# Minibinder mutations against a Haemophilus Slam-dependent surface lipoprotein

The target is a Slam-dependent surface lipoprotein from Haemophilus, possibly a single domain of it.

Target sequence: MNICCEKFRDSHFGIVSSQDENTADYLFYNGNPTQAMPMSGTASYQGHAVFHDTDGINDTKLLVGQSTFNVDFGNKKLNGTLTANTIKPVNITADIKNNTFTGSATSEDFANKTRVEVQGKFFGENAKELGGIAESHDYDFGAAFDAKKQ

Starting binder sequence: GKVTVDSDKNTVSVEFDPDDEEVEAEVEVELESGKTIIFYMLIFLSSSSSSSSEENVNGLTVESNDESVTFRFPLKNITDKIKYARLRSSSSRR

Here is the predicted structure of the unmutated complex.
Amino acid sequence: MNICCEKFRDSHFGIVSSQDENTADYLFYNGNPTQAMPMSGTASYQGHAVFHDTDGINDTKLLVGQSTFNVDFGNKKLNGTLTANTIKPVNITADIKNNTFTGSATSEDFANKTRVEVQGKFFGENAKELGGIAESHDYDFGAAFDAKKQ
Amino acid sequence: GKVTVDSDKNTVSVEFDPDDEEVEAEVEVELESGKTIIFYMLIFLSSSSSSSSEENVNGLTVESNDESVTFRFPLKNITDKIKYARLRSSSSRR
Repeated sequence: MNICCEKFRDSHFGIVSSQDENTADYLFYNGNPTQAMPMSGTASYQGHAVFHDTDGINDTKLLVGQSTFNVDFGNKKLNGTLTANTIKPVNITADIKNNTFTGSATSEDFANKTRVEVQGKFFGENAKELGGIAESHDYDFGAAFDAKKQ
Repeated sequence: GKVTVDSDKNTVSVEFDPDDEEVEAEVEVELESGKTIIFYMLIFLSSSSSSSSEENVNGLTVESNDESVTFRFPLKNITDKIKYARLRSSSSRR
């Protein structure tokens, strides 16, 4: 049975942003953390992403896109891509430790000195969902994402 | 949804229906100085009915039970106190 299009049951994510130049945005993810992670095998995940508006004309415009991930539980590696109209793909690589992951993202859209850090977590039974954020420290890039195991 | 304020902590709380799948909202915040800030929220909710205060990421907290899901966030980099906040608009999808 295909569960790709069902509601997420153990995680949530989103953004809170404003037009004020002095306030910071909030990119967030959370949910019911996976207690017992798979120790071997691989899985694919599909979901959504929300991107902080970077066009500079309207700080409150949000871009919605898609996320895909491949996870290797044996080698504790996660690789994925965030996509949306009008942007180049954002490629994610991360290492898994217990039920969390940390890593970095790259894109043809990023300046050479831009460092985009990734953090996230697995949620639900048997790591059925994952969620996280990708952001640079200077706030030139920001996204929140989640995905459900296929 | 319902909006509340903690002026001592300069924090806004926004409450949504836990059965909603996706929520968009505009929260108007007026500061004591008369300045107004509009916060735009786009949130994809879990359908879990677990009653808990979730792990804090970037200073935003989420508290949920079978009646509501409450998102709470401080106004970072703003020293002026909150006078009031209200829900200017919202929409949701189940």

All structures and outcomes here are predictions, with no affinity measurements behind them.

## 1. Candidate E55N

E55N leaves the modelled interface essentially unchanged, and the starting design remains the incumbent. Binder Glu55 forms a salt bridge with target Lys121 and a backbone hydrogen bond to target Asn30. Asparagine instead rests against target Tyr29 and pairs with its backbone. The salt bridge therefore seems dispensable, or the new contacts offset its loss.

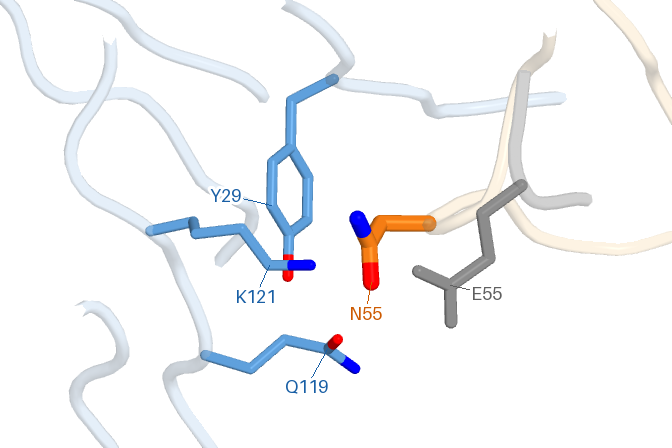
E55N beside target Tyr29, Gln119 and Lys121, with the old side chain gray (overlaid on the new pose), the new one orange and target residues blue. Dashes in these pictures mark polar contacts in a single prediction; the description keeps to bonds found in a majority of the models.

## 2. Candidate S53E/E54L

S53E/E54L outperforms in silico and becomes the incumbent. On the binder's fifth strand, Glu54 lies against target Asn30, whereas leucine covers both Asn30 and Gly31. Neither residue at binder position 53 makes a lasting contact, and binder Phe44 now reaches target Val64. Leucine may help because it is easier to bury than a carboxylate, but the mutations are not tested separately.

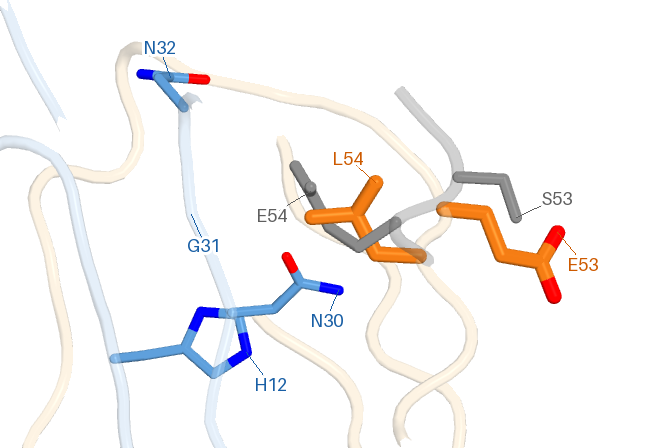
S53E/E54L near target His12, Asn30, Gly31 and Asn32.

## 3. Candidate Y40F/V57W/P74M

Y40F/V57W/P74M produces a large predicted loss and is discarded. Binder Phe40 keeps its backbone pairing with target Ser17 and adds contact with target Leu62. In a binder loop, the bulky Trp57 leaves target Tyr29 and Gln119 for Ile133, Glu135 and Tyr139. Binder Met74 lacks proline's packing against target Tyr26. Either of these last two changes could contribute.

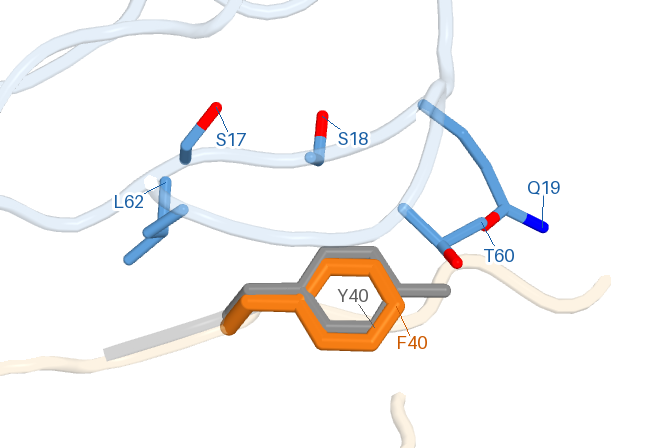
Y40F with target Ser17, Gln19, Thr60 and Leu62.

## 4. Candidate M41A/F44Y

With M41A/F44Y, the modelled interface deteriorates sharply, so the incumbent stays. Both sites lie on the binder's fourth strand. Alanine gives up methionine's packing against target Val16. Tyrosine retains target Phe13 and His48 but loses Val50 and Val64, perhaps because its hydroxyl suits those nonpolar neighbours poorly.

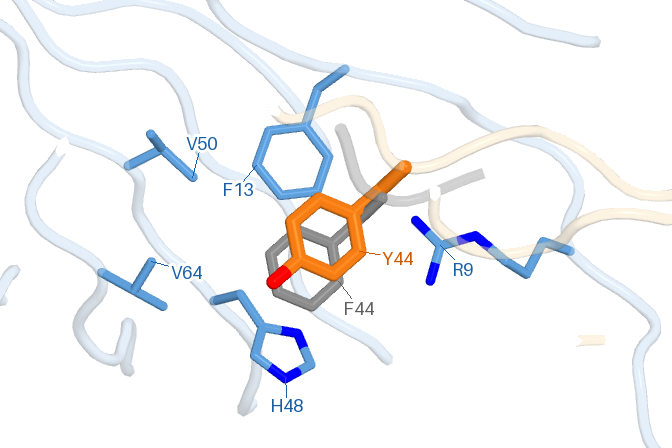
F44Y among target Phe13, His48, Val50 and Val64.

## 5. Candidate D20S/F39M/L54I

D20S/F39M/L54I underperforms by a wide margin in silico and is dropped. Binder position 20 has no persistent contact before or after, and binder Met39 meets the same target residues as phenylalanine: Val16, Ser18 and Thr23. Binder Ile54 keeps target Asn30 but trades Gly31 for His12. These modest shifts do not explain so large a loss.

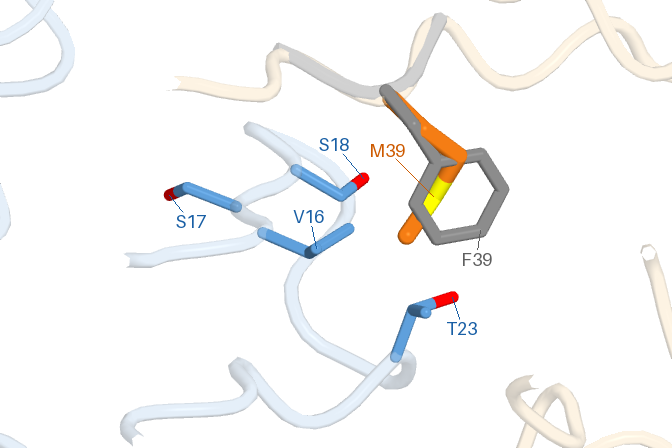
F39M beside target Val16, Ser18 and Thr23.

## 6. Candidate M41Q

M41Q gives a predicted loss and is not retained. Glutamine still lies against target Val16, while binder Phe44 loses touch with target Val64. Since glutamine is similar in size to methionine, the likely cost is a polar amide against a nonpolar surface. Together with the alanine variant, this suggests that the site prefers a substantial hydrophobic side chain.

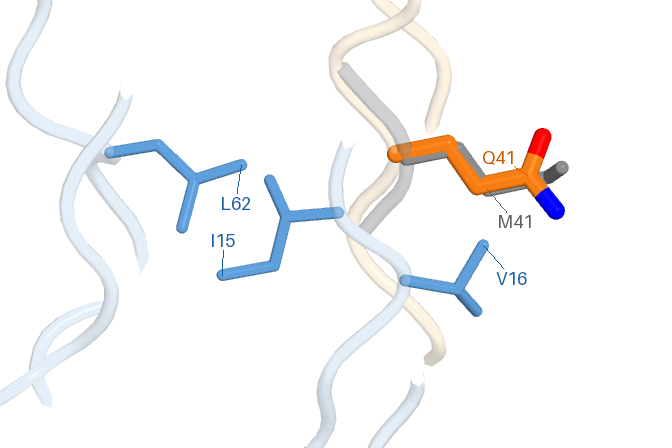
M41Q with target Ile15, Val16 and Leu62.

## 7. Candidate Y40K

The modelled interface improves with Y40K, which joins the incumbent. Like tyrosine, lysine pairs with the backbone of target Ser17. It replaces ring packing on target Thr60 with a hydrogen bond to that residue's backbone, and also lies against target Leu62. A flexible chain with a donor at its tip plausibly suits this mixed surface. Elsewhere, binder Asn56 gains a hydrogen bond to the target Tyr29 backbone. Binder Phe44 again loses target Val64, so that contact appears nonessential.

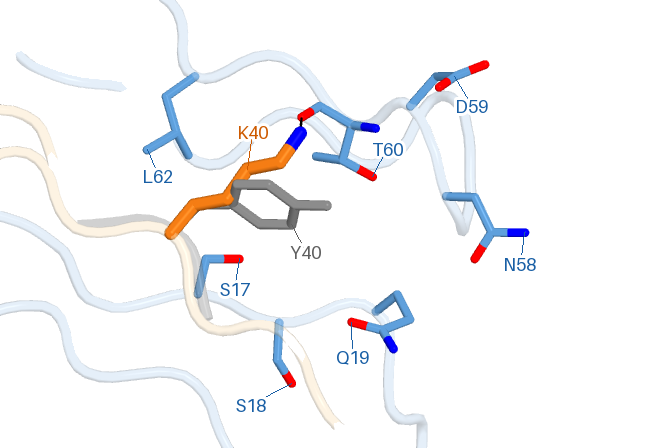
Y40K near target Ser17, Asp59, Thr60 and Leu62.

## 8. Candidate L45N/F73W/L75F

L45N/F73W/L75F brings a large predicted loss and is rejected. The binder can no longer be placed reliably, so its new contacts are unknown. In the incumbent, binder Leu45 and Leu75 only graze the target, whereas binder Phe73 sits against target Val16 and Tyr26. The larger rings might crowd this region or disturb the binder's fold.

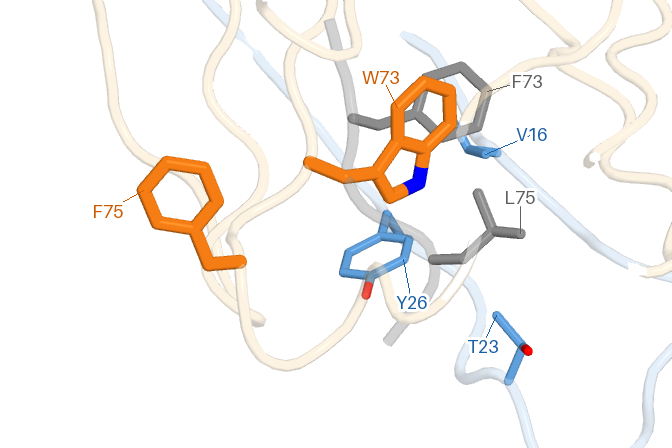
F73W and L75F with target Val16, Thr23 and Tyr26.

## 9. Candidate I37H/L42E/F73K

I37H/L42E/F73K falls far below the incumbent in silico and is set aside, with no dependable bound arrangement. Before mutation, binder Ile37 contacts target Asp20, binder Leu42 covers target Val50 and Leu62, and binder Phe73 meets target Val16 and Tyr26. Burying charges at the latter two sites would probably be costly, although no mutation is isolated.

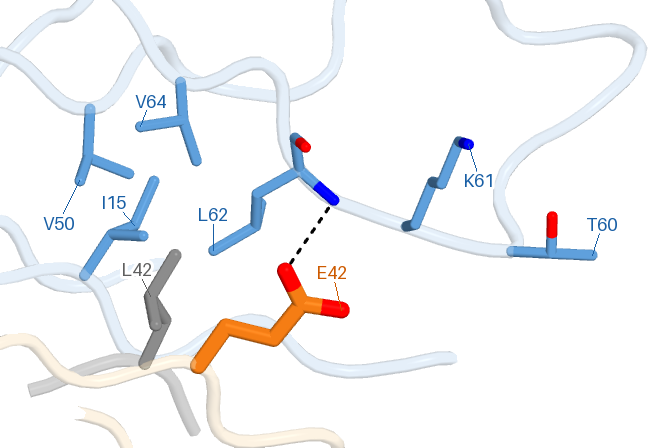
L42E with target Ile15, Val50, Leu62 and Val64.

## 10. Candidate L42M/V57M/P74W

For L42M/V57M/P74W the predicted loss is large, and the incumbent stands. Binder Met42 keeps leucine's contacts and adds target Val64. Binder Met57 shifts from target Gln119 to Phe28 and Tyr29, while binder Trp74 preserves the backbone hydrogen bond to target Tyr26. However, binder residues 54–56 lose contacts with target Phe28, Asn30 and Gly31, hinting that the fifth strand is unsettled.

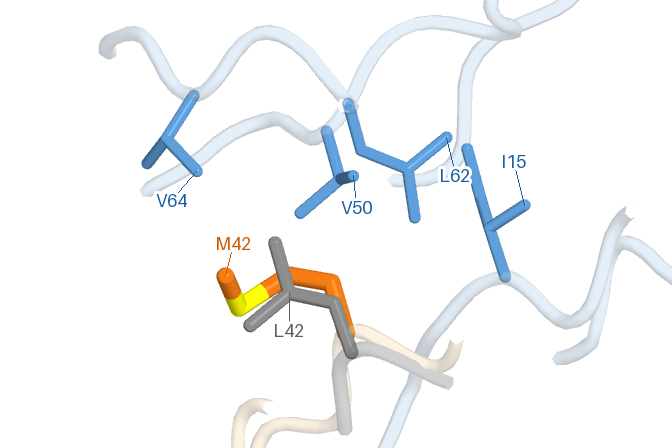
L42M among target Ile15, Val50, Leu62 and Val64.

## 11. Candidate I38L/S47A/P74V

The modelled interface deteriorates greatly under I38L/S47A/P74V, which is not kept. Binder position 38 remains peripheral, and binder Val74 keeps the backbone hydrogen bond to target Tyr26. The clearest change is at binder Ser47, which hydrogen-bonds to the target Phe8 backbone and rests against Arg9. Alanine, lacking the hydroxyl, only brushes them. Losing this loop anchor may matter, as may losing proline's rigidity.

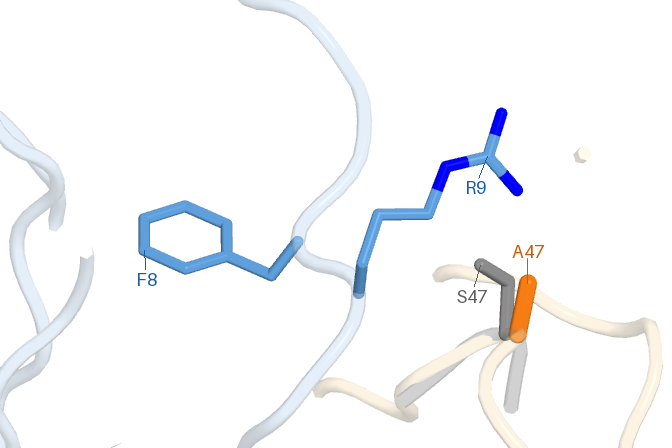
S47A beside target Phe8 and Arg9.

## 12. Candidate I38P/N58I

I38P/N58I underperforms heavily in silico and is abandoned. Binder position 38 has little target contact either way, but proline lacks a backbone NH and may distort the fourth strand. Binder Asn58 lies against target Tyr26 and hydrogen-bonds to the Leu27 backbone. Isoleucine has no polar group for that bond and hardly reaches Tyr26.

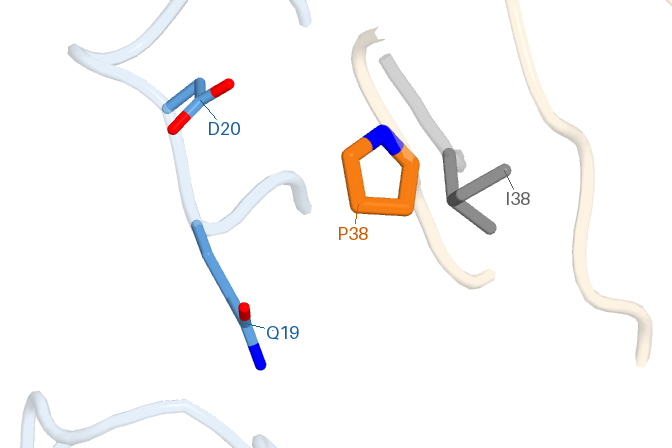
I38P near target Gln19 and Asp20.

## 13. Candidate I43F/K76Q

A large predicted loss follows I43F/K76Q, leaving the incumbent in place. Binder Phe43 contacts target Phe28 as isoleucine does, while binder Gln76 gives up lysine's packing on target Ala24 and Tyr26. Binder residues 55 and 56 lose hydrogen bonds to target Asn30 and Tyr29, respectively. The larger ring may be displacing them, though this is not tested alone.

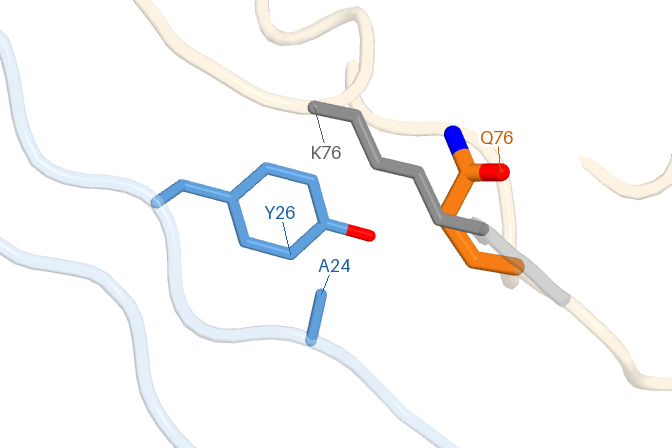
K76Q with target Ala24 and Tyr26.

## 14. Candidate L42P/L45R/L54F

L42P/L45R/L54F underperforms severely in silico and is discarded, as the binder's placement becomes uncertain. Binder Leu42 normally pairs with the target Ile15 backbone, and proline cannot donate a hydrogen bond there. This is a plausible cause, but binder Arg45 also adds charge near target His12, and binder Phe54 adds bulk where leucine meets target Asn30 and Gly31.

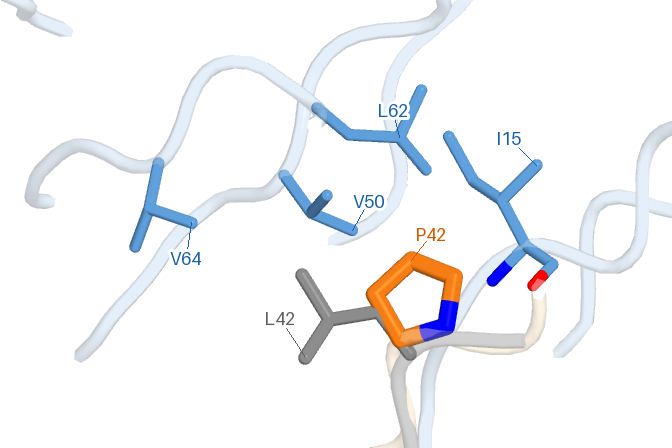
L42P with target Ile15, Val50, Leu62 and Val64.

## 15. Candidate L42I/E55G/V57T

L42I/E55G/V57T yields a predicted gain and becomes the incumbent. Binder Ile42, a residue well suited to strands, keeps leucine's contacts and adds target Val64. Binder Gly55 pairs with the target Tyr29 backbone, replacing a bond to Asn30. Binder Thr57 trades valine's packing on target Gln119 for hydrogen bonds to the backbones of target Asp25 and Leu27.

Met42 also reaches Val64, and Asn55 also pairs with Tyr29, in candidates that show no gain. Threonine's hydroxyl is thus an attractive explanation, but the credit belongs to the combination.

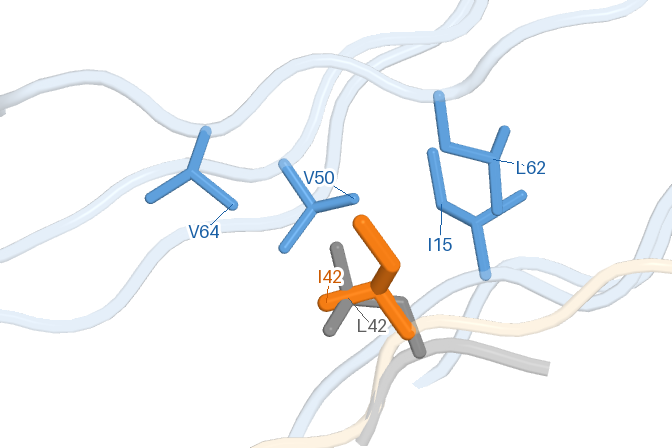
L42I among target Ile15, Val50, Leu62 and Val64.

## 16. Candidate L54S/N56V/V62A

With L54S/N56V/V62A the modelled interface deteriorates, and the incumbent is retained. Binder Ser54 gains backbone hydrogen bonds to target Tyr29 and Asn30 but loses leucine's packing on Phe28. Binder Val56 still touches that ring, whereas binder Ala62 loses both it and target His12. Binder Glu53 also loses its backbone pairing with target Gly31. Reduced nonpolar coverage may outweigh the new bonds.

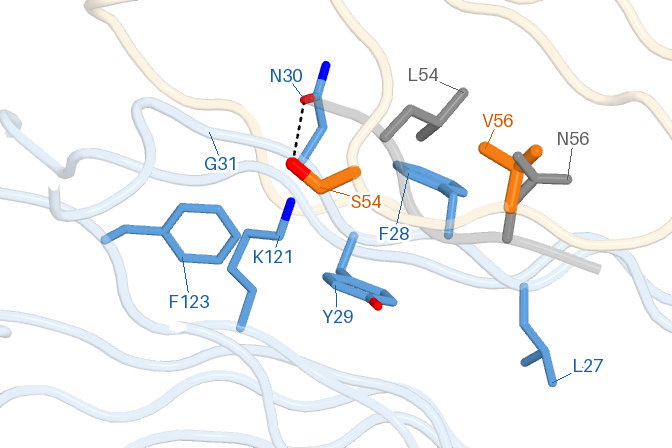
L54S and N56V near target Phe28, Tyr29, Asn30 and Gly31.

## Final design and target preferences

The best design is candidate 15, carrying Y40K/L42I/S53E/E54L/E55G/V57T. It far outperforms the starting design in silico, and its interface is predicted with confidence.

Final binder sequence: GKVTVDSDKNTVSVEFDPDDEEVEAEVEVELESGKTIIFKMIIFLSSSSSSSELGNTNGLTVESNDESVTFRFPLKNITDKIKYARLRSSSSRR

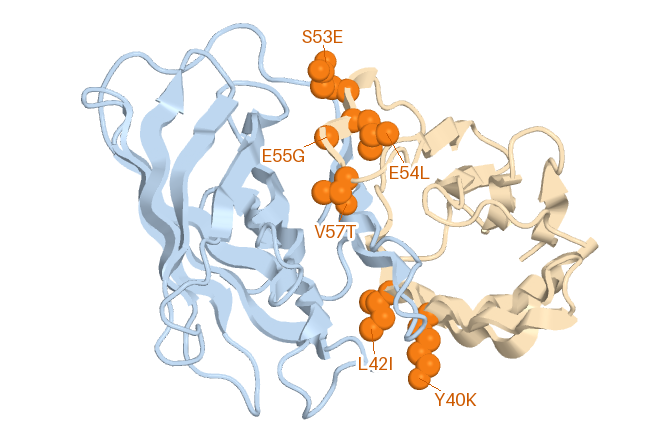
The final complex, with the target pale blue, the binder pale orange and the mutated side chains as orange spheres.

The predictions favor backbone pairing along two stretches of the target. Binder residues 40, 42 and 44 pair with target Ser17, Ile15 and Phe13, while binder residues 53, 55 and 57 pair with target Gly31, Tyr29 and Leu27.

Mostly nonpolar side chains complete the modelled interface. Binder Phe39, Met41 and Phe73 cover target Val16, and binder Ile42 and Phe44 cover target Val50 and Val64. Binder Ile43, Leu54, Leu60, Val62 and Phe71 surround target Phe28. At the margins, the predictions favor hydrogen-bond donors that reach the target backbone: binder Lys40, Ser47, Thr57 and Asn58.

They disfavor a polar residue at binder position 41. Less certainly, because the mutations come in groups, they disfavor proline in the fourth strand, charge at 42 or 73, larger side chains at 43, 44, 57 or 73, smaller ones at 54 or 62, and replacement of Pro74.